# An antibody Fv against the helices of tubulin-specific chaperone A

The target is tubulin-specific chaperone A from Meyerozyma: MAPTKLEIKVNVVKRLLKESKLYDEEASDQEKALSDMKERHEDPYLIHKQEVLLKEAQMMITEIRKKVEDQRTNLAKYLDNYDGDEDTSEARALIGVN

The starting binder is an antibody Fv: VH: QVQLQQSDAELVKPGASVKISCKASGYTFTSIRIHWAKQKPEQGLEWIGYINPSKGTTKYNEKFKGKATLTADKSSSTAYMQLNSLTSEDSAVYFCKRTFLIHWGQGTTLTVSS VL: DIQMTQSPASLSVSVGETVTITCRASENIYATLAWYQQKQGKSPQLLVYAATRLADGVPSRFSGSGSGTQYSLKINSLQSEDFGSYYCQHSFDYPLTFGGGTRLEIK

Backbone model:
């Protein structure tokens, strides 16, 4: 069965949020690793390498968060003019409106 | 020196299994997912799946479920991919890579020959 | 699964020329697209992520563009080290899939 336009837009936001959460968790693990290395007074060269890895993860997070917000906005605009009979409660929760 | 070092080329018979390793160095192994990809000699890259080394959780391309098993050993900072019930269709170069970075492992050539 | 159709499959060009490689996704991938360069016998290397962002250390003669289902990699003033194969990959949904590749050869 083909998804509706509402279902497609909801799934896009959900998919991007899921991946964004995985990226956030990885960056958090990298921050903890970096904090632990500093606490153990590890080689400054190795600490720098871990800092570079974290910065690259943060750049990727910045890009995916932009896409999440773009698609939340797209969904919100679609809902403003929605006149169908589908349940919109999940869609409205994704954009922060109940 | 951020590096993913893969095990050496393998020549194996049909029906066998092989375990390809991917050893991480220069960063905290558990802080990022490791992905695996297959490349046939005539081109064509296919994503196999990933493993989260911290949690041991995996995600597989459905095409490779049952063929590939992904594991990770935190103590040696090494990810593994086991390929089972090998056939000539499994002959390829296999790569590991991190989710975000430009660094792939150097590749492991698998040749399945009767 | 989202299919990535990459063109051309091969291209013969001279140093100094400008090259454009394209990738078409079977559905919107919302700019979750990467470009990789692979030299013969080597592993792929990331050139572009998020459709338009150059990876660290990639020369500015490379640029990515596109949105929706249509994406391009452009190489201005091609240099001898740019010959090799190029692949796009989306990361919008699982499974992740690659384009079929473009072999860039010296004329």
């Amino acid at each position: 069965m083909a998804p509706t336009k509402l279902e497609i837009k909801v799934n896009v936001v959900k998919r991007l949020l899921k991946e964004s959460k995985l990226y956030d968790e990885e960056a958090s693990d990298q921050e903890k690793a970096l904090s632990d290395m500093k606490e153990r007074h590890e080689d400054p060269y190795l600490i720098h390498k871990q800092e570079v890895l974290l910065k690259e993860a943060q750049m990727m997070i910045t890009e995916i968060r932009k896409k999440v917000e773009d698609q939340r906005t797209n969904l919100a605009k679609y809902l403003d003019n929605y006149d169908g009979d589908e349940d919109t409660s999940e869609a409205r929760a994704l954009i922060g409106v109940n | 020196q951020v590096q993913l070092q893969q095990s050496d080329a393998e020549l194996v018979k049909p029906g066998a299994s092989v375990k390809i390793s991917c050893k991480a160095s220069g960063y905290t192994f558990t802080s990022i997912r490791i992905h695996w990809a297959k490349q046939k000699p005539e081109q064509g890259l296919e994503w196999i799946g990933y493993i989260n080394p911290s949690k041991g959780t995996t995600k597989y391309n459905e095409k490779f479920k049952g063929k590939a098993t992904l594991t990770a050993d935190k103590s040696s900072s090494t990810a593994y991919m086991q390929l089972n019930s090998l056939t000539s269709e499994d002959s390829a170069v296999y790569f590991c890579k991190r989710t975000f970075l430009i660094h792939w492992g150097q590749g492991t050539t698998l040749t399945v020959s009767s | 699964d989202i299919q990535m159709t990459q063109s051309p499959a091969s291209l013969s060009v001279s140093v100094g020329e400008t090259v454009t490689i394209t990738c078409r996704a079977s559905e919107n991938i919302y700019a979750t697209l990467a470009w990789y360069q692979q030299k013969q016998g080597k592993s792929p290397q990331l050139l572009v992520y998020a459709a338009t962002r150059l990876a660290d250390g990639v020369p500015s003669r490379f640029s990515g563009s596109g949105s929706g289902t249509q994406y391009s990699l452009k190489i201005n003033s091609l240099q001898s080290e740019d010959f090799g194969s190029y692949y796009c990959q989306h990361s919008f949904d699982y499974p992740l899939t690659f384009g079929g590749g473009t072999r860039l050869e010296i004329k």

The site is a helical surface where acidic E19, E25, E26, D29, E56 and E63 lie among nonpolar V12, L16, L22, L53, A57 and M60. Binder residues are marked HC (heavy chain) or LC (light chain) and numbered sequentially along each chain; unmarked residues belong to the target.

All structures and changes in binding are computed predictions, unconfirmed by measurement. Each round edits the parent, the best design up to that point, and is compared with it.

## The first and second heavy-chain loops and their light-chain partners

Round 1 combines HC T28S, HC I32S, HC N52R and LC D93G, and the set is predicted to help binding. In CDR-H1, HC S28 keeps the backbone hydrogen bond to Q50 but loses threonine's other bond to it and its contact with A33. HC I32 only grazes E26 and Q30, whereas serine hydrogen-bonds to both. In CDR-H2, HC N52 has no lasting partner, while arginine forms salt bridges with E25 and D29. LC G93 gives up a salt bridge to R15, and HC R33 exchanges its bridge to E19 for one to E25.

A better polar match to the acidic helix plausibly outweighs the losses, though no edit can be credited alone. All four are carried forward.

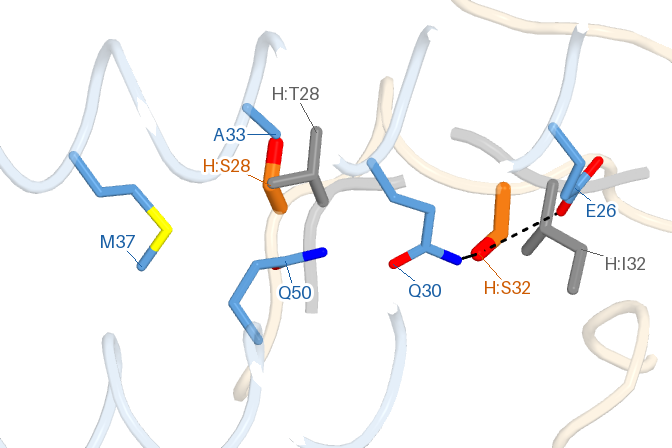
HC T28S and HC I32S beside E26, Q30, A33 and Q50, with old side chains gray, new ones orange and target residues blue. Here and below, any dashes link polar atoms that lie close in one sampled model; the text counts only contacts that most of the models share.

Round 2 makes HC S54Y and LC Y30L, and predicted affinity stands above the parent's. HC position 54 trades a hydrogen bond to D29 for a ring lying against D29 and K32. In CDR-L1, leucine meets L16 where tyrosine meets V12, keeping the contact with Q71 and the backbone hydrogen bond to K67. HC F100 also reaches E56. Better nonpolar fit may explain the gain, but the contributions are not separated. Both edits stay.

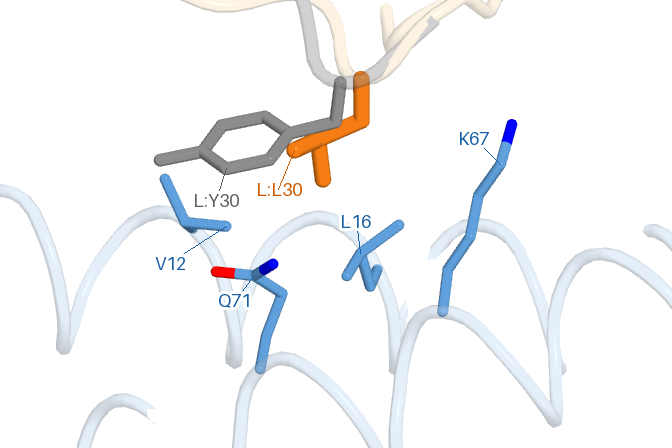
LC Y30L with V12, L16, K67 and Q71.

Round 3 introduces HC Y50R and LC Y94D, and this binder outperforms the parent in the prediction. The contacts do not explain why. HC position 50 only brushes L22 before and after. LC Y94 rests against E19 and L22, whereas aspartate loses that packing and sits near the like charge of E19. LC E27 also loses a salt bridge to R15. Both edits pass into the parent.

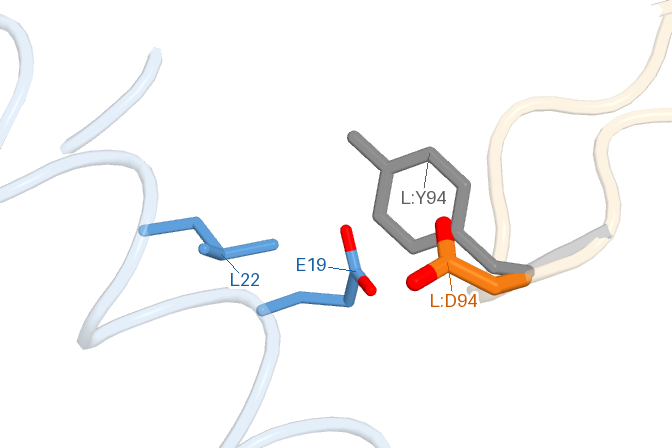
LC Y94D with E19 and L22.

## The helix from L22 to E26 and the surrounding loops

Round 4 makes HC R33L alone, which is predicted to hurt binding severely. The arginine forms salt bridges with E25 and E26, lies along L22 and hydrogen-bonds to its backbone, and has a backbone hydrogen bond with E26. Leucine preserves only the packing against L22. This position appears to need arginine's charged, hydrogen-donating tip as well as its hydrocarbon stem. The parent is kept.

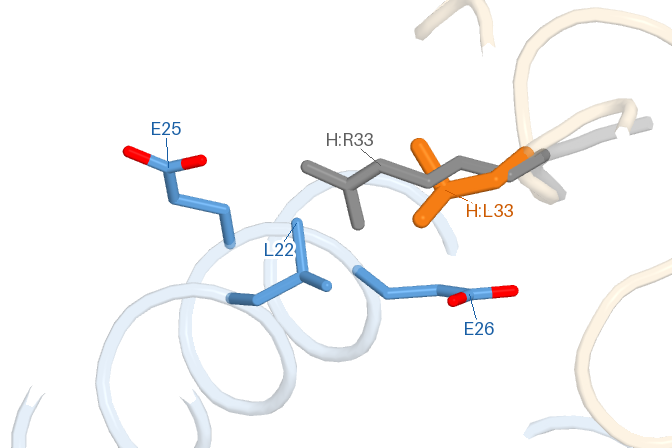
HC R33L with L22, E25 and E26.

Round 5 combines HC G26P, HC L101F, LC R53H and LC F92P, and computed affinity falls far below the parent's. HC P26 gains contact with L46. HC F101 meets M60 but loses leucine's packing and backbone hydrogen bond with E56. LC H53, shorter than arginine and usually neutral, forfeits the salt bridge to E63. LC P92 touches Y23, abandoning V12, R15, L16 and a backbone hydrogen bond to R15.

Losses in several loops probably add up, and proline's restricted backbone may contribute. None of these edits is retained.

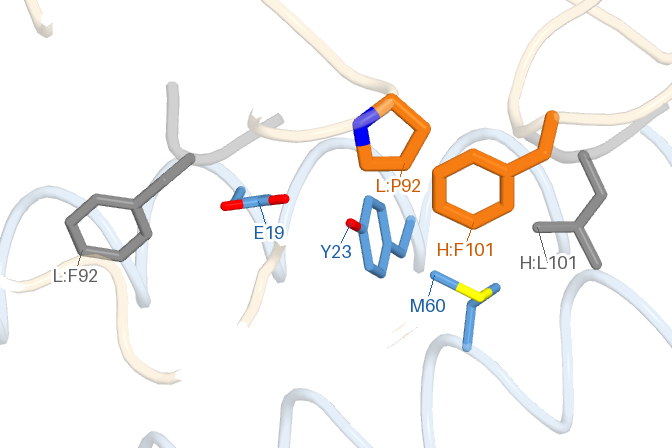
LC F92P and HC L101F near E19, Y23 and M60, with the old binder laid onto the new pose.

Round 6 pairs HC R33L with LC T52N, and the modelled binder underperforms the parent by a wide margin. LC position 52 has no persistent target contact with either residue. HC L33 again keeps only L22, which by round 4 is enough to account for the loss. The pair is dropped.

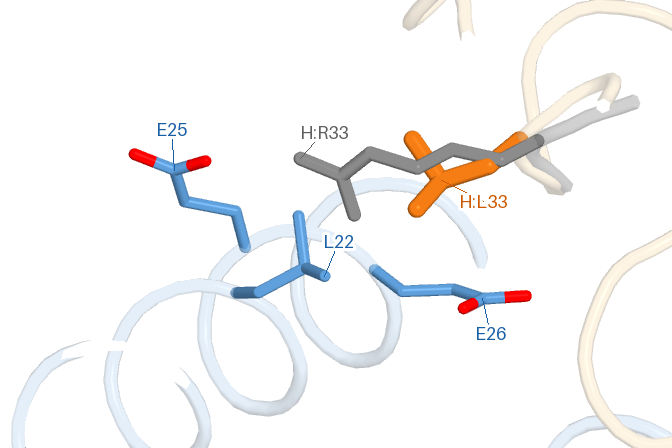
HC R33L beside L22, E25 and E26.

## CDR-H3 and its flanking contacts

Round 7 makes HC Y27R, HC T99D, HC F100W and HC L101I, together predicted to damage binding heavily. In the parent, HC Y27 covers L53, HC T99 meets E26, HC L101 engages E56, and HC F100 spans Y23, E26, E56, A57 and M60. The edited binder cannot be placed reliably, so its contacts are unknown. Aspartate could repel E26, tryptophan could crowd its site, and arginine may suit L53 poorly, but these are conjectures. The parent remains.

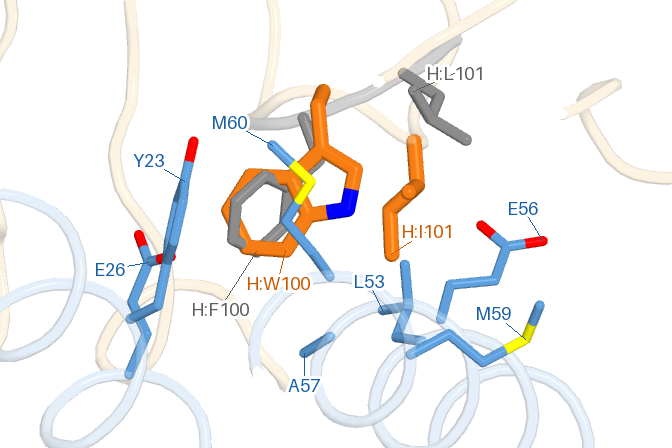
HC F100W and HC L101I with Y23, E26, L53, E56, A57 and M60.

Round 8 combines HC R33L and HC T99G, and expected affinity stands far below that of the parent. HC L33 loses the same polar bonds as before, while glycine withdraws most of threonine's contact with E26. HC F100 also loses E56 and A57, hinting at a shift in CDR-H3. Since HC R33L is so costly alone, glycine's share is unclear. Neither edit is kept.

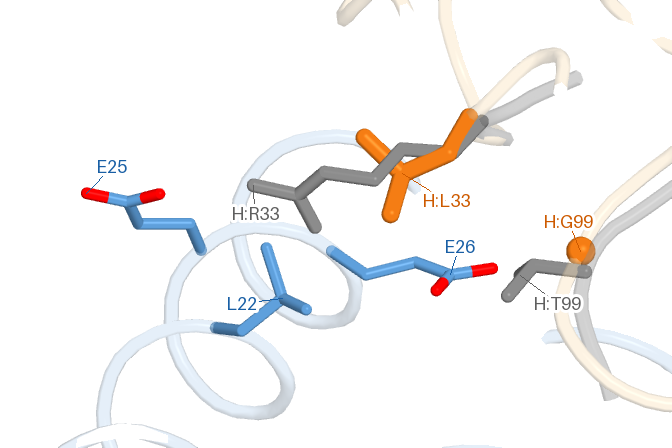
HC R33L and HC T99G with L22, E25 and E26.

## The aromatic residues of CDR-L3 and CDR-H3

Round 9 makes LC F92W, and the binder is predicted to underperform the parent. Tryptophan still lies against V12, R15 and L16, but the backbone hydrogen bond to R15 disappears, as does the packing of HC R33 against L22. New contacts elsewhere, including a salt bridge from LC E27 to R15, do not compensate. The larger ring may seat the loop less well, and phenylalanine stays.

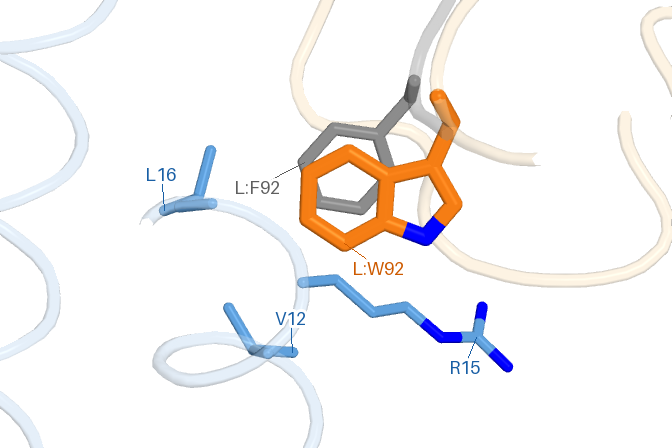
LC F92W with V12, R15 and L16.

Round 10 makes HC F100L, which the prediction marks as harmful to binding. Leucine retains Y23, E56 and A57 but no longer reaches E26 or M60, although LC G93 gains a backbone hydrogen bond to E19. The broad phenyl ring seems to span the two helices better than a smaller, branched side chain. The edit is discarded.

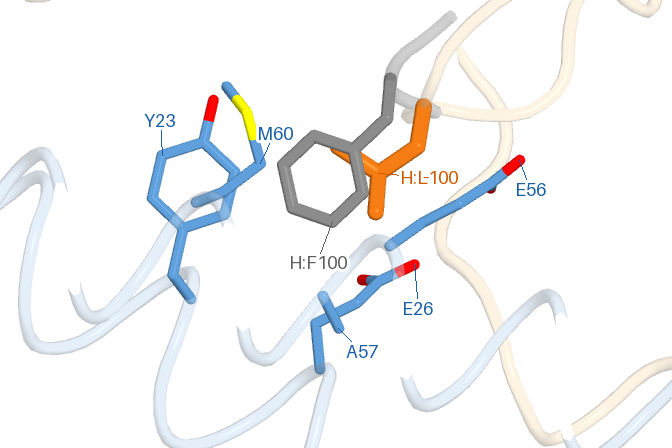
HC F100L among Y23, E26, E56, A57 and M60.

Round 11 joins HC R33L with HC F100L, leaving computed affinity far below the parent's. HC L33 holds L22 and, this time, the backbone hydrogen bond with E26, but has no salt bridges. HC L100 keeps only A57. Each edit is unfavorable alone, and together they weaken both polar and nonpolar attachment. The parent is unchanged.

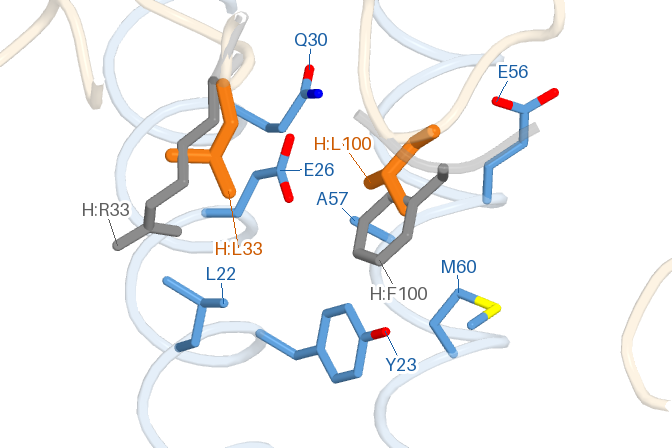
HC F100L and HC R33L with L22, Y23, E26, E56, A57 and M60.

Round 12 combines HC R33H, HC R98H, HC F100V and HC L101I, and the modelled binder performs much worse than the parent. HC H33 hydrogen-bonds to E25 and E26, but lacks the salt bridges and the hold on L22. HC H98 loses arginine's contact with L53 and its salt bridge to E56. HC V100 touches only E26, and HC I101 moves from E56 to L53. Lost charge pairing and reduced nonpolar coverage probably both matter, in unknown proportion. The set is dropped.

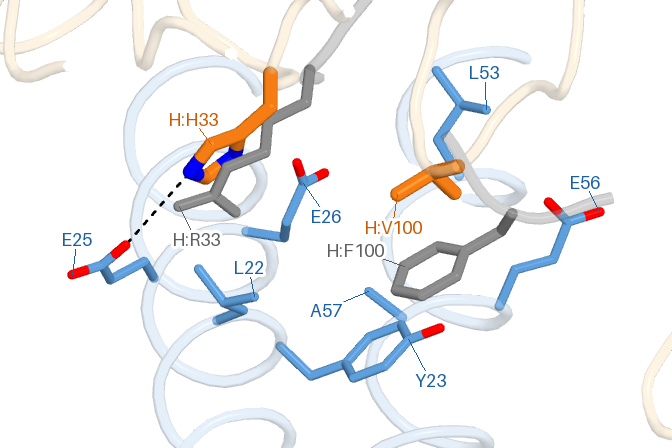
HC F100V and HC R33H with L22, Y23, E25, E26, E56 and A57.

## The base of CDR-H3 and neighboring loops

Round 13 makes HC I102G, which is predicted to help binding. Isoleucine has no sustained target contact, and glycine only skims E56. Elsewhere, HC S32 loses its hydrogen bond to Q30, and HC K59 no longer sits close to the like charge of K18. These changes offer no clear explanation; glycine may let CDR-H3 settle more comfortably. The edit is carried forward.

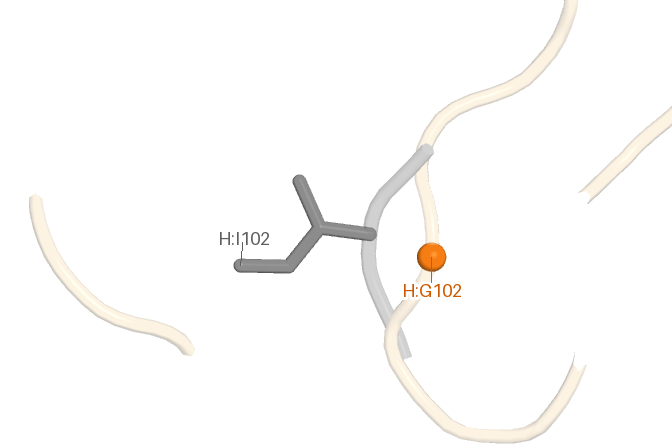
HC I102G, with no target residue close enough to be drawn.

Round 14 pairs HC Y54S with LC G93F, and predicted affinity stands about level with the parent's. Serine restores the hydrogen bond to D29 in place of tyrosine's packing. LC F93 lies against R15 and K18, where glycine offers little contact. However, the hydrogen bonds from LC T32 to K67 and from the LC F92 backbone to R15 are lost, and HC K59 approaches K18 again. The effects may cancel, or each may be small. The parent stays.

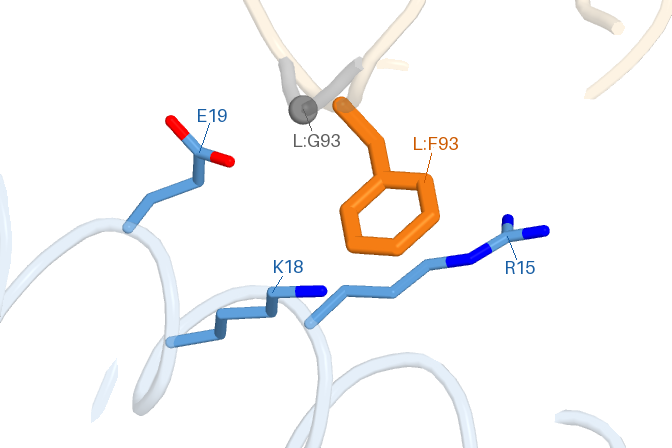
LC G93F with R15, K18 and E19.

Round 15 combines HC T99G and HC F100L, and the binder is predicted to fall far short of the parent. Glycine scarcely reaches E26, leucine retains only Y23, and HC R33 loses its backbone hydrogen bond with E26. The loss exceeds that of HC F100L alone, suggesting that threonine helps position the loop, although this parent also carries HC G102. Neither edit is adopted.

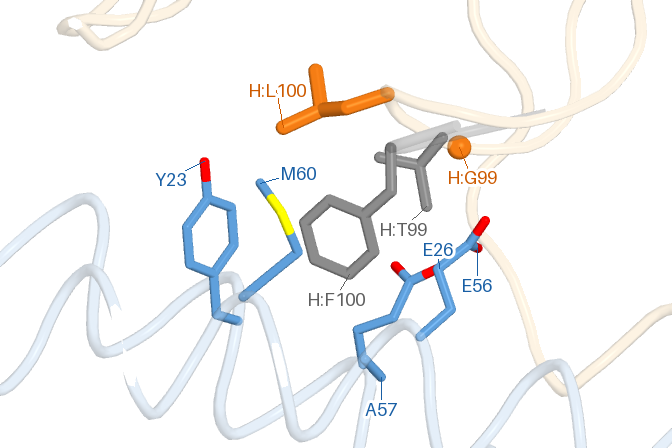
HC F100L and HC T99G with Y23, E26, E56, A57 and M60.

## What the target asks of a binder

The best design comes from round 13 and carries HC T28S, HC I32S, HC Y50R, HC N52R, HC S54Y, HC I102G, LC Y30L, LC D93G and LC Y94D. Its interface is modelled with confidence, and its predicted binding is far better than that of the starting Fv.

Its sequence is: VH: QVQLQQSDAELVKPGASVKISCKASGYSFTSSRIHWAKQKPEQGLEWIGRIRPYKGTTKYNEKFKGKATLTADKSSSTAYMQLNSLTSEDSAVYFCKRTFLGHWGQGTTLTVSS VL: DIQMTQSPASLSVSVGETVTITCRASENILATLAWYQQKQGKSPQLLVYAATRLADGVPSRFSGSGSGTQYSLKINSLQSEDFGSYYCQHSFGDPLTFGGGTRLEIK

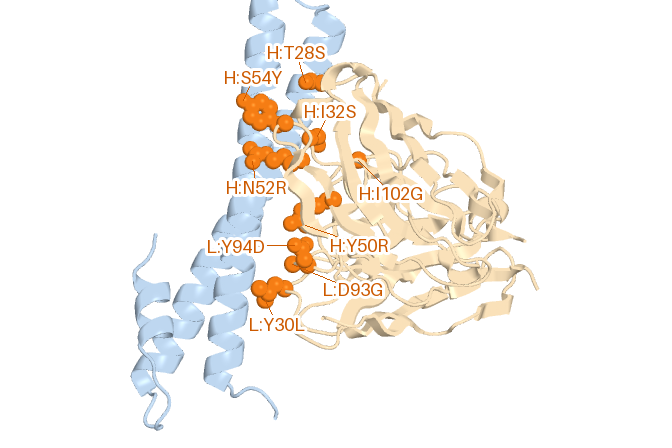
The whole final complex, with the target pale blue, the binder pale orange and side chains that differ from the start as orange spheres.

The predictions favor long, positively charged side chains facing the target's acids. The clearest case is HC R33 at E25 and E26. HC R52 at E25 and D29, HC R98 at E56 and LC R53 at E63 fit the same pattern, though they are changed only in groups. The same caveat applies to a small hydroxyl residue at HC 32, threonine at HC 99 and leucine at LC 30.

They also favor phenylalanine at HC 100, spanning Y23, A57 and M60, and at LC 92, against R15 and L16. Glycine is preferred to isoleucine at HC 102, at the margin of the interface. The edits to avoid, on these predictions, are those that remove the charge at HC 33, shrink HC 100, especially together with HC 99, or enlarge LC 92 to tryptophan.